A nanobody against the UPF0250 protein MESMUL_06280

The surface this nanobody covered on MESMUL_06280, a small UPF0250 protein from Sutterellaceae, took in one side of a helix, the neighbouring strands and a stretch near the N-terminus. It offered aromatic and aliphatic side chains, with polar and charged ones among them.

Target sequence: MASSDSEKLLKFPSLFPIKVVGVAREGFTSEIHACVLDLVPDFDPESLENRLSSKGNYQSVTVRVIAQSQEHLDQIYLALNKIDGVKFIL

Starting nanobody: QVQLQESGGGLVEAGGSLRLSCLGSGLTSLFYAMGWFRQAPGKEREFVASIVWSIGLTNYADSVKGRFTISRDNAKNTVYLQMSSLKPEDTAVYYCAGFLAAGASVWGQGTQVTVSS

Backbone model:
């Protein structure tokens, strides 16, 4: 059990809406989907949201994942960050 | 309830530096990520920088890479934005945001940064 000074701040399992922003390209959304399915086998692909910037140069993909632990959430962030063309993740 | 309060904004000459702070209060930090956003008059709010709380993964908008640094102090529930080599184009209200599980987010009231030429 963590003390108040080192208390774990997040509760698991919980839903985390992770927004991945990157250069718009063919395959960007499908690579994110595949990455998430590998780490979250019960991921609902219908919950995925995809939007283009007004100029069409950038894409944001929101994935809503139920993370089971801090370690699971961390793995998802790190894997998504490695996808080619990712500029930032929220 | 969780609240965020920005500080450190002000007027600075081009080429100068400022450090913004974002203090969290209320419930202990429940954020899995925090970030800085900015909005200039007549423009849409834009992403500046973010940090994933647990692992310290940072991201930056292309327009600020190499000039701005986001950091955190877990003990103080505080996120910082160190801004250097400031340009007039950086003039905006800067907002701190925290992202919670279940899709909730918390935003501060903003702090004005004005960069004069």
């Amino acid at each position: 059990m963590a003390s108040s000074d080192s208390e774990k701040l997040l509760k698991f399992p919980s839903l985390f809406p992770i927004k991945v922003v990157g250069v718009a390209r063919e395959g960007f959304t499908s690579e994110i989907h595949a990455c998430v399915l590998d780490l979250v086998p019960d991921f609902d692909p219908e919950s995925l949201e995809n939007r283009l910037s007004s100029k069409g140069n950038y894409q944001s993909v929101t994935v809503r994942v139920i993370a089971q632990s801090q370690e699971h959430l961390d793995q998802i962030y790190l894997a998504l960050n490695k996808i080619d063309g990712v500029k930032f993740i929220l | 309830q969780v609240q965020l309060q920005e500080s450190g904004g002000g007027l600075v000459e081009a080429g100068g530096s400022l450090r913004l702070s974002c203090l969290g209060s209320g419930l202990t930090s429940l954020f899995y990520a925090m970030g800085w956003f900015r909005q200039a008059p007549g423009k849409e709010r834009e992403f500046v920088a973010s940090i994933v709380w647990s692992i310290g993964l940072t991201n930056y908008a292309d327009s600020v890479k190499g000039r701005f640094t986001i950091s955190r102090d877990n003990a103080k529930n505080t996120v910082y934005l160190q801004m250097s080599s400031l340009k007039p184009e950086d003039t905006a209200v800067y907002y701190c945001a925290g992202f919670l599980a279940a899709g909730a987010s918390v935003w501060g009231q903003g702090t004005q940064v004005t960069v004069s030429s």

Residues are numbered sequentially along each chain, not by an antibody scheme. All structures were predicted, and every outcome came from comparing modelled interfaces rather than from measurement. Each trial made one or more swaps in the parent, the best design up to that point.

Trial 1, N59V, was predicted to be very damaging. In the parent, this CDR2 asparagine lay against target F88, while the variant could not be placed on the target with confidence. Valine branches close to the backbone and lacks a polar amide, and either difference may have mattered.

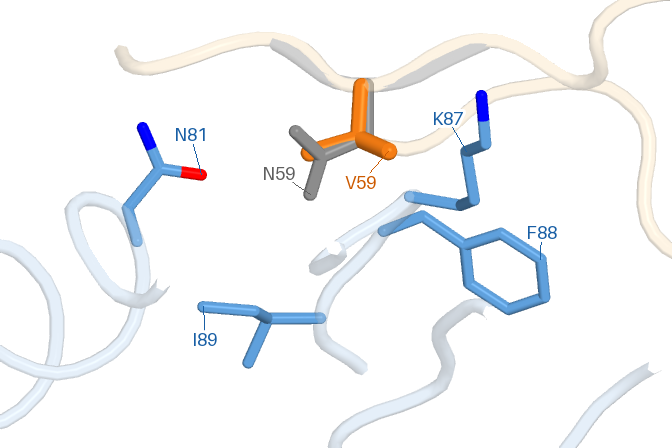
N59V laid onto the parent's pose near target N81, K87, F88 and I89, with the old side chain gray, the new one orange and target residues blue. These views use one predicted model apiece and draw its polar contacts as dashes; the description keeps to bonds found in a majority of the models.

With A33I in trial 2, the modelled interface improved. The CDR1 alanine had only grazed target Y77, whereas isoleucine reached both Y77 and L90. The larger hydrophobic side chain probably filled space between them, outweighing the loss of binder V52's contact with Y77. This design became the parent.

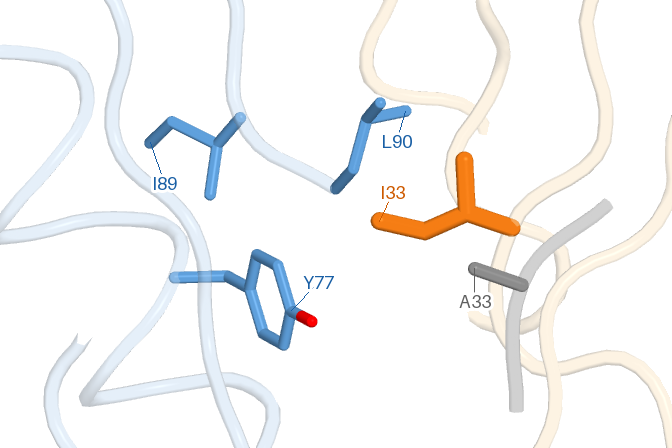
A33I beside target Y77, I89 and L90.

Trial 3 combined I55P+N59D and scored far below the parent. Binder I55 had rested on target D74 and L78, and N59 by now had a hydrogen bond to target N81 as well as its F88 contact. No reliable pose emerged for the variant. Proline constrains a loop and aspartate adds a charge, but their effects could not be separated.

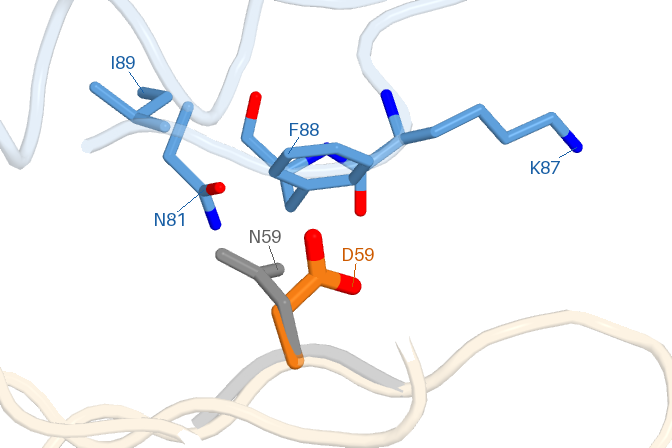
N59D laid onto the parent's pose, with target N81, K87, F88 and I89.

N59L, in trial 4, made a much poorer predicted binder. Leucine still touched target F88 but could not form the hydrogen bond to N81. Together with the valine result, this suggested that hydrophobic contact alone was not enough here.

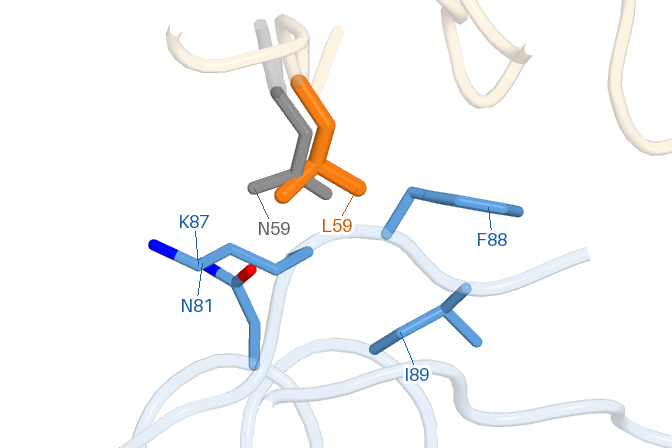
N59L among target N81, K87, F88 and I89.

In trial 5, I33D+A101N was predicted to diminish binding sharply. The parent had I33 against target Y77 and L90, and CDR3 residue A101 against target F16, but the variant's placement was too uncertain to read contacts from. A charge in that hydrophobic site at 33 would plausibly be costly, though this pair alone could not assign blame.

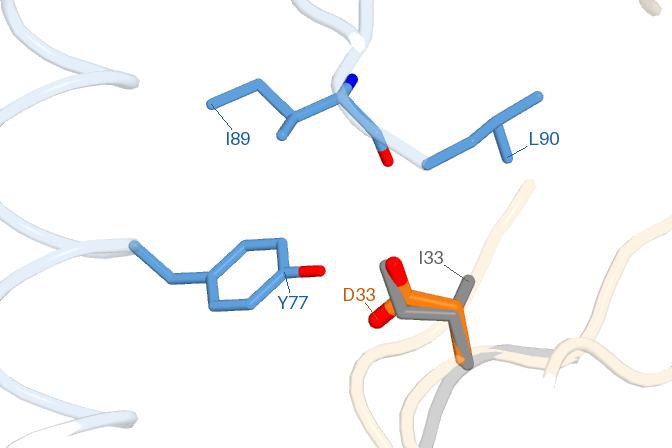
I33D laid onto the parent's pose, next to target Y77, I89 and L90.

The modelled interface deteriorated with Y32L+S50P in trial 6. Binder Y32 had lain along target L73 and Y77 and hydrogen-bonded to D74, including its backbone. Leucine gave up those contacts and met target L10 and F16 instead. Proline at 50 pressed against target F88, which serine had only brushed, and smaller contacts shifted elsewhere. Losing the tyrosine's hold on the helix was a plausible cause, although neither swap was tried alone.

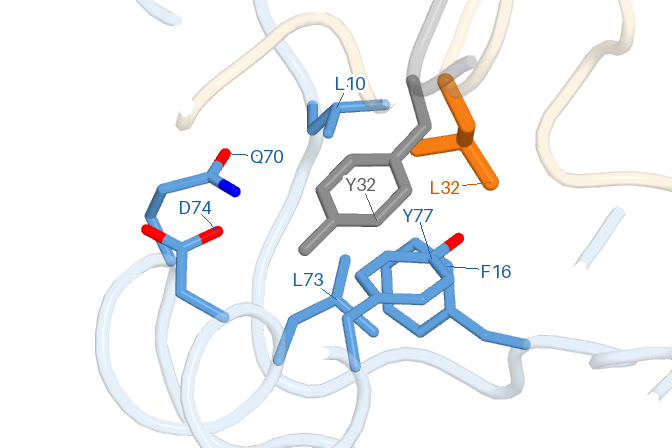
Y32L with target L10, F16, Q70, L73, D74 and Y77.

Trial 7, L57A, was predicted to be tolerated, scoring about level with the parent. The CDR2 leucine had touched target N81, and alanine made only glancing contact with Y77. Binder V52 regained its contact with Y77 and N59 formed a hydrogen bond to it, which perhaps compensated. The parent kept L57.

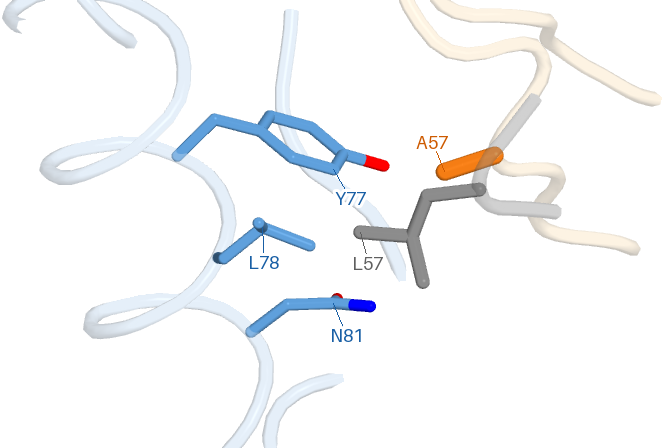
L57A near target Y77, L78 and N81.

G103E was predicted to boost binding in trial 8. The CDR3 glycine had scarcely reached target P17. Glutamate lay against that proline and formed a salt bridge with target R64, so it appeared to have both the length and the charge for this spot. Binder S54 lost some contact with target Q70, and the swap was carried forward.

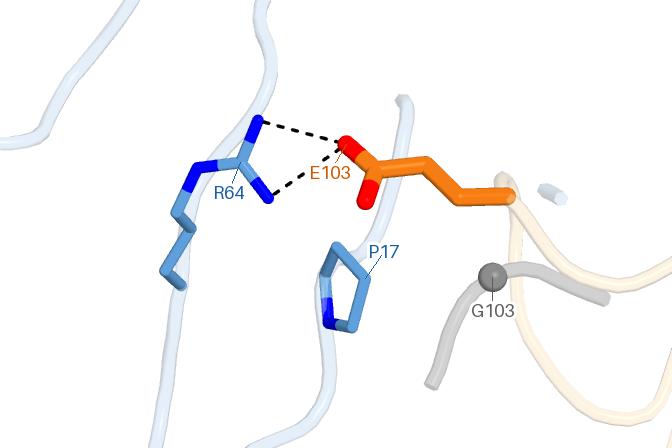
G103E with target P17 and R64.

Trial 9 tried A101N alone, and it scored above the parent. Alanine had been touching target P17, while asparagine touched both F16 and P17. Binder Y32 also gained contact with F16, and binder A102 with target I18, suggesting that a modest increase in size helped the loops settle. The swap was kept, and it pointed to I33D as the likelier problem in trial 5, although the parent had since changed.

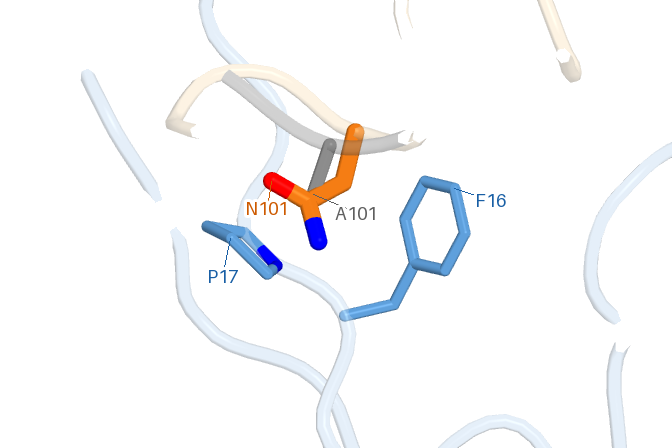
A101N beside target F16 and P17.

With N101F in trial 10, the modelled interface deteriorated badly. Phenylalanine kept target F16 but exchanged P17 for L10. The contacts just gained, binder Y32 with F16 and A102 with I18, both disappeared. The ring may have been too bulky to sit there without displacing its neighbours.

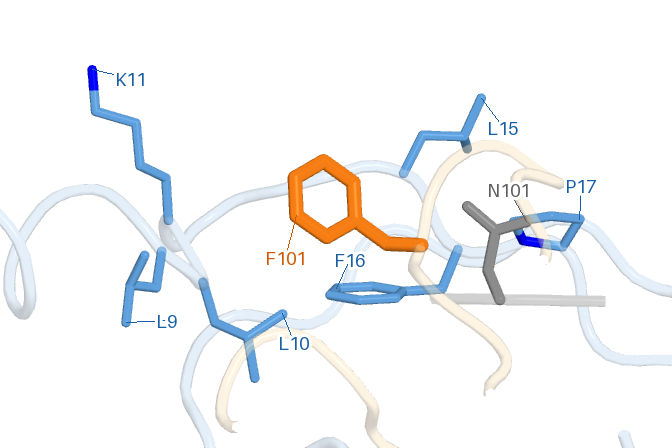
N101F with target L9, L10, K11, L15, F16 and P17.

S105A, in trial 11, left predicted binding essentially unchanged. Neither residue at this CDR3 position made lasting contact with the target. Elsewhere, binder N59 gained a contact with target K87 and S54 lost its hydrogen bond to target Q70. The swap was not kept.

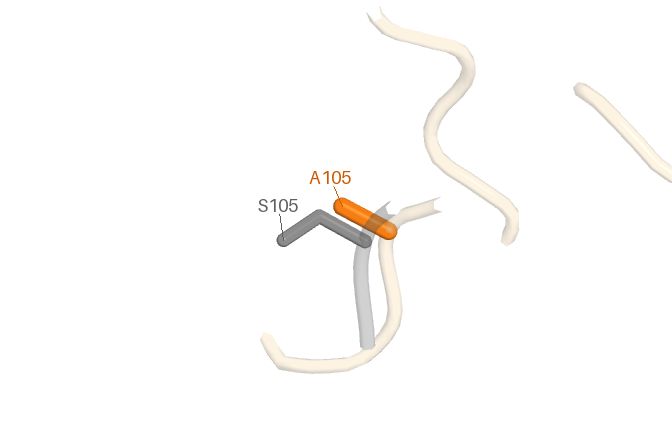
S105A, with no target residue close enough to draw.

Trial 12, W53L+A104N, gave a better predicted binder. Neither position, in CDR2 and CDR3 respectively, touched the target consistently before or after, and binder S54 lost its hydrogen bond to target Q70. The contacts did not explain the gain, and neither swap could be credited alone. Both passed into the new parent.

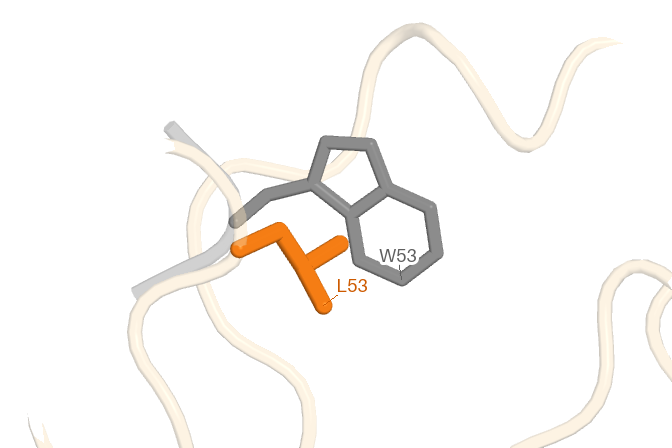
W53L, with no target residue near enough to show.

N101W+A102M scored far below the parent in trial 13. Binder A102 had formed a backbone-to-backbone hydrogen bond with target P17 and nestled against P17, I18 and K19. Methionine lost that bond and only skimmed target L15 and P17. Tryptophan, like phenylalanine, touched L10 and F16 instead of F16 and P17, and binder Y32 again lost F16. The added bulk probably pushed CDR3 off the strand, though each swap's share was unclear.

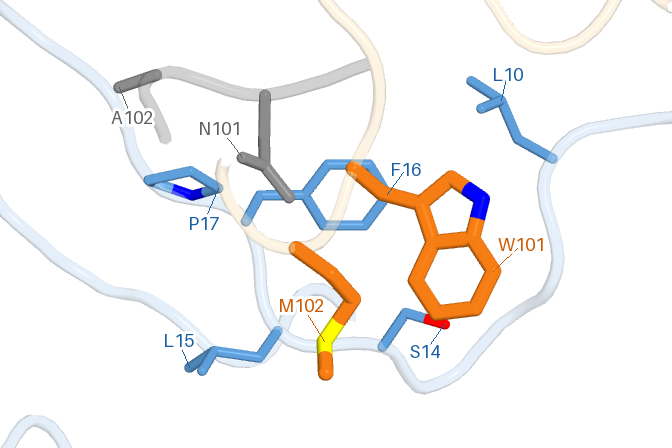
N101W+A102M, with the old binder laid onto the new pose, near target L10, S14, L15, F16 and P17.

In trial 14, N101Y was predicted to diminish binding greatly. Tyrosine kept contact with target F16 and P17, but binder Y32 lost F16, and A102 lost its close fit against P17 and I18. New contacts from binder L27, S29 and L30 to target K8 did not make up for this. The shared problem of the aromatics at 101 seemed to be what they did to nearby residues.

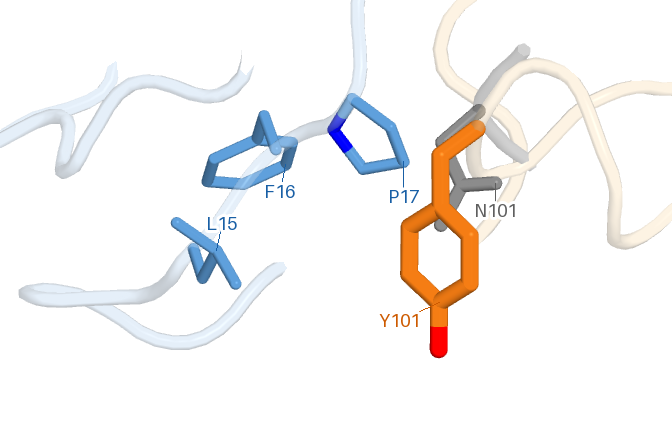
N101Y beside target L15, F16 and P17.

Trial 15 paired I55H+A102R and was predicted to be severely damaging. Histidine hydrogen-bonded to target D74 but gave up isoleucine's contact with L78. Arginine still touched target P17, yet lost the backbone hydrogen bond and the contacts with I18 and K19, and binder Y32 lost F16. A long, positive side chain may fit poorly beside target K19, but the histidine could also have contributed.

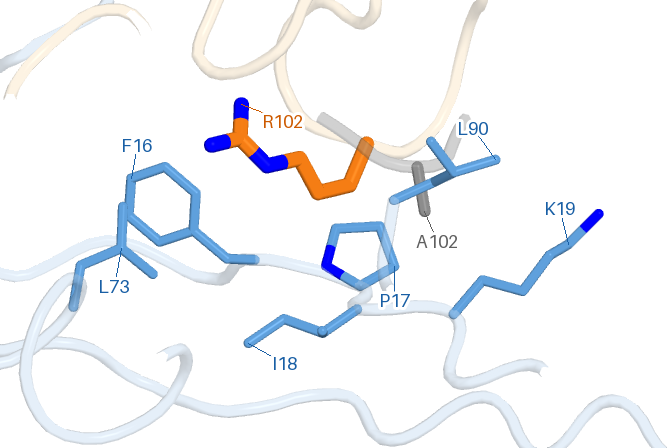
A102R with target F16, P17, I18, K19, L73 and L90.

S50K, in trial 16, scored about the same as the parent. Serine had hardly touched target F88, while lysine reached the backbone of target I89 with a hydrogen bond. Binder N59 also bonded to that backbone, and L57 met target Y77. These additions brought no clear gain, perhaps because confining a flexible, charged side chain has its own cost. The parent kept S50.

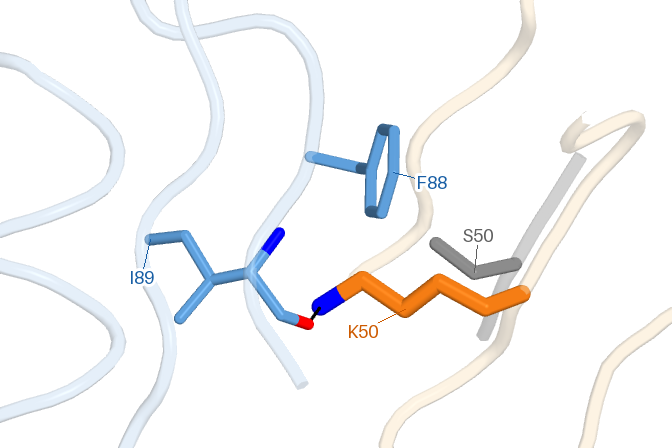
S50K near target F88 and I89.

The best design overall came from trial 12 and carried A33I+W53L+A101N+G103E+A104N. It scored far above the starting nanobody, and its interface was predicted with confidence.

Final nanobody: QVQLQESGGGLVEAGGSLRLSCLGSGLTSLFYIMGWFRQAPGKEREFVASIVLSIGLTNYADSVKGRFTISRDNAKNTVYLQMSSLKPEDTAVYYCAGFLNAENSVWGQGTQVTVSS

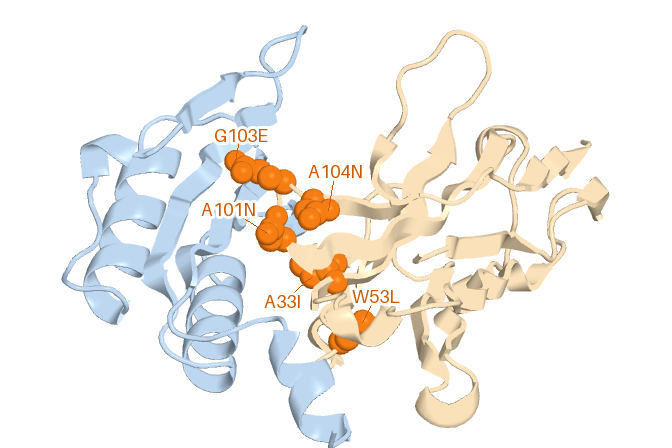
The whole final complex, with the target pale blue, the binder pale orange and side chains that differ from the start as orange spheres.

For this target, the predictions favor a hydrophobic centre with well-placed polar groups around it. Isoleucine at binder position 33 spanned target Y77 and L90. Tyrosine at 32 met target F16, L73 and Y77 and hydrogen-bonded to D74, and isoleucine at 55 covered D74 and L78, though both were only replaced in paired swaps. Asparagine at 59 bonded to target N81 while touching K87 and F88. Binder F47 against F88, F99 against L90 and the salt bridge from D62 to K87 were present but untested.

In CDR3, the predictions favor a compact asparagine at 101 against target F16 and P17, alanine at 102 with its backbone bonded to P17, and glutamate at 103 paired with R64. Positions 50, 57 and 105 tolerated the swaps tried alone. The models argue against aromatics at 101 and aliphatic replacements at 59 and, less certainly because the swaps came in pairs, against a negative charge at 33 or long side chains at 102.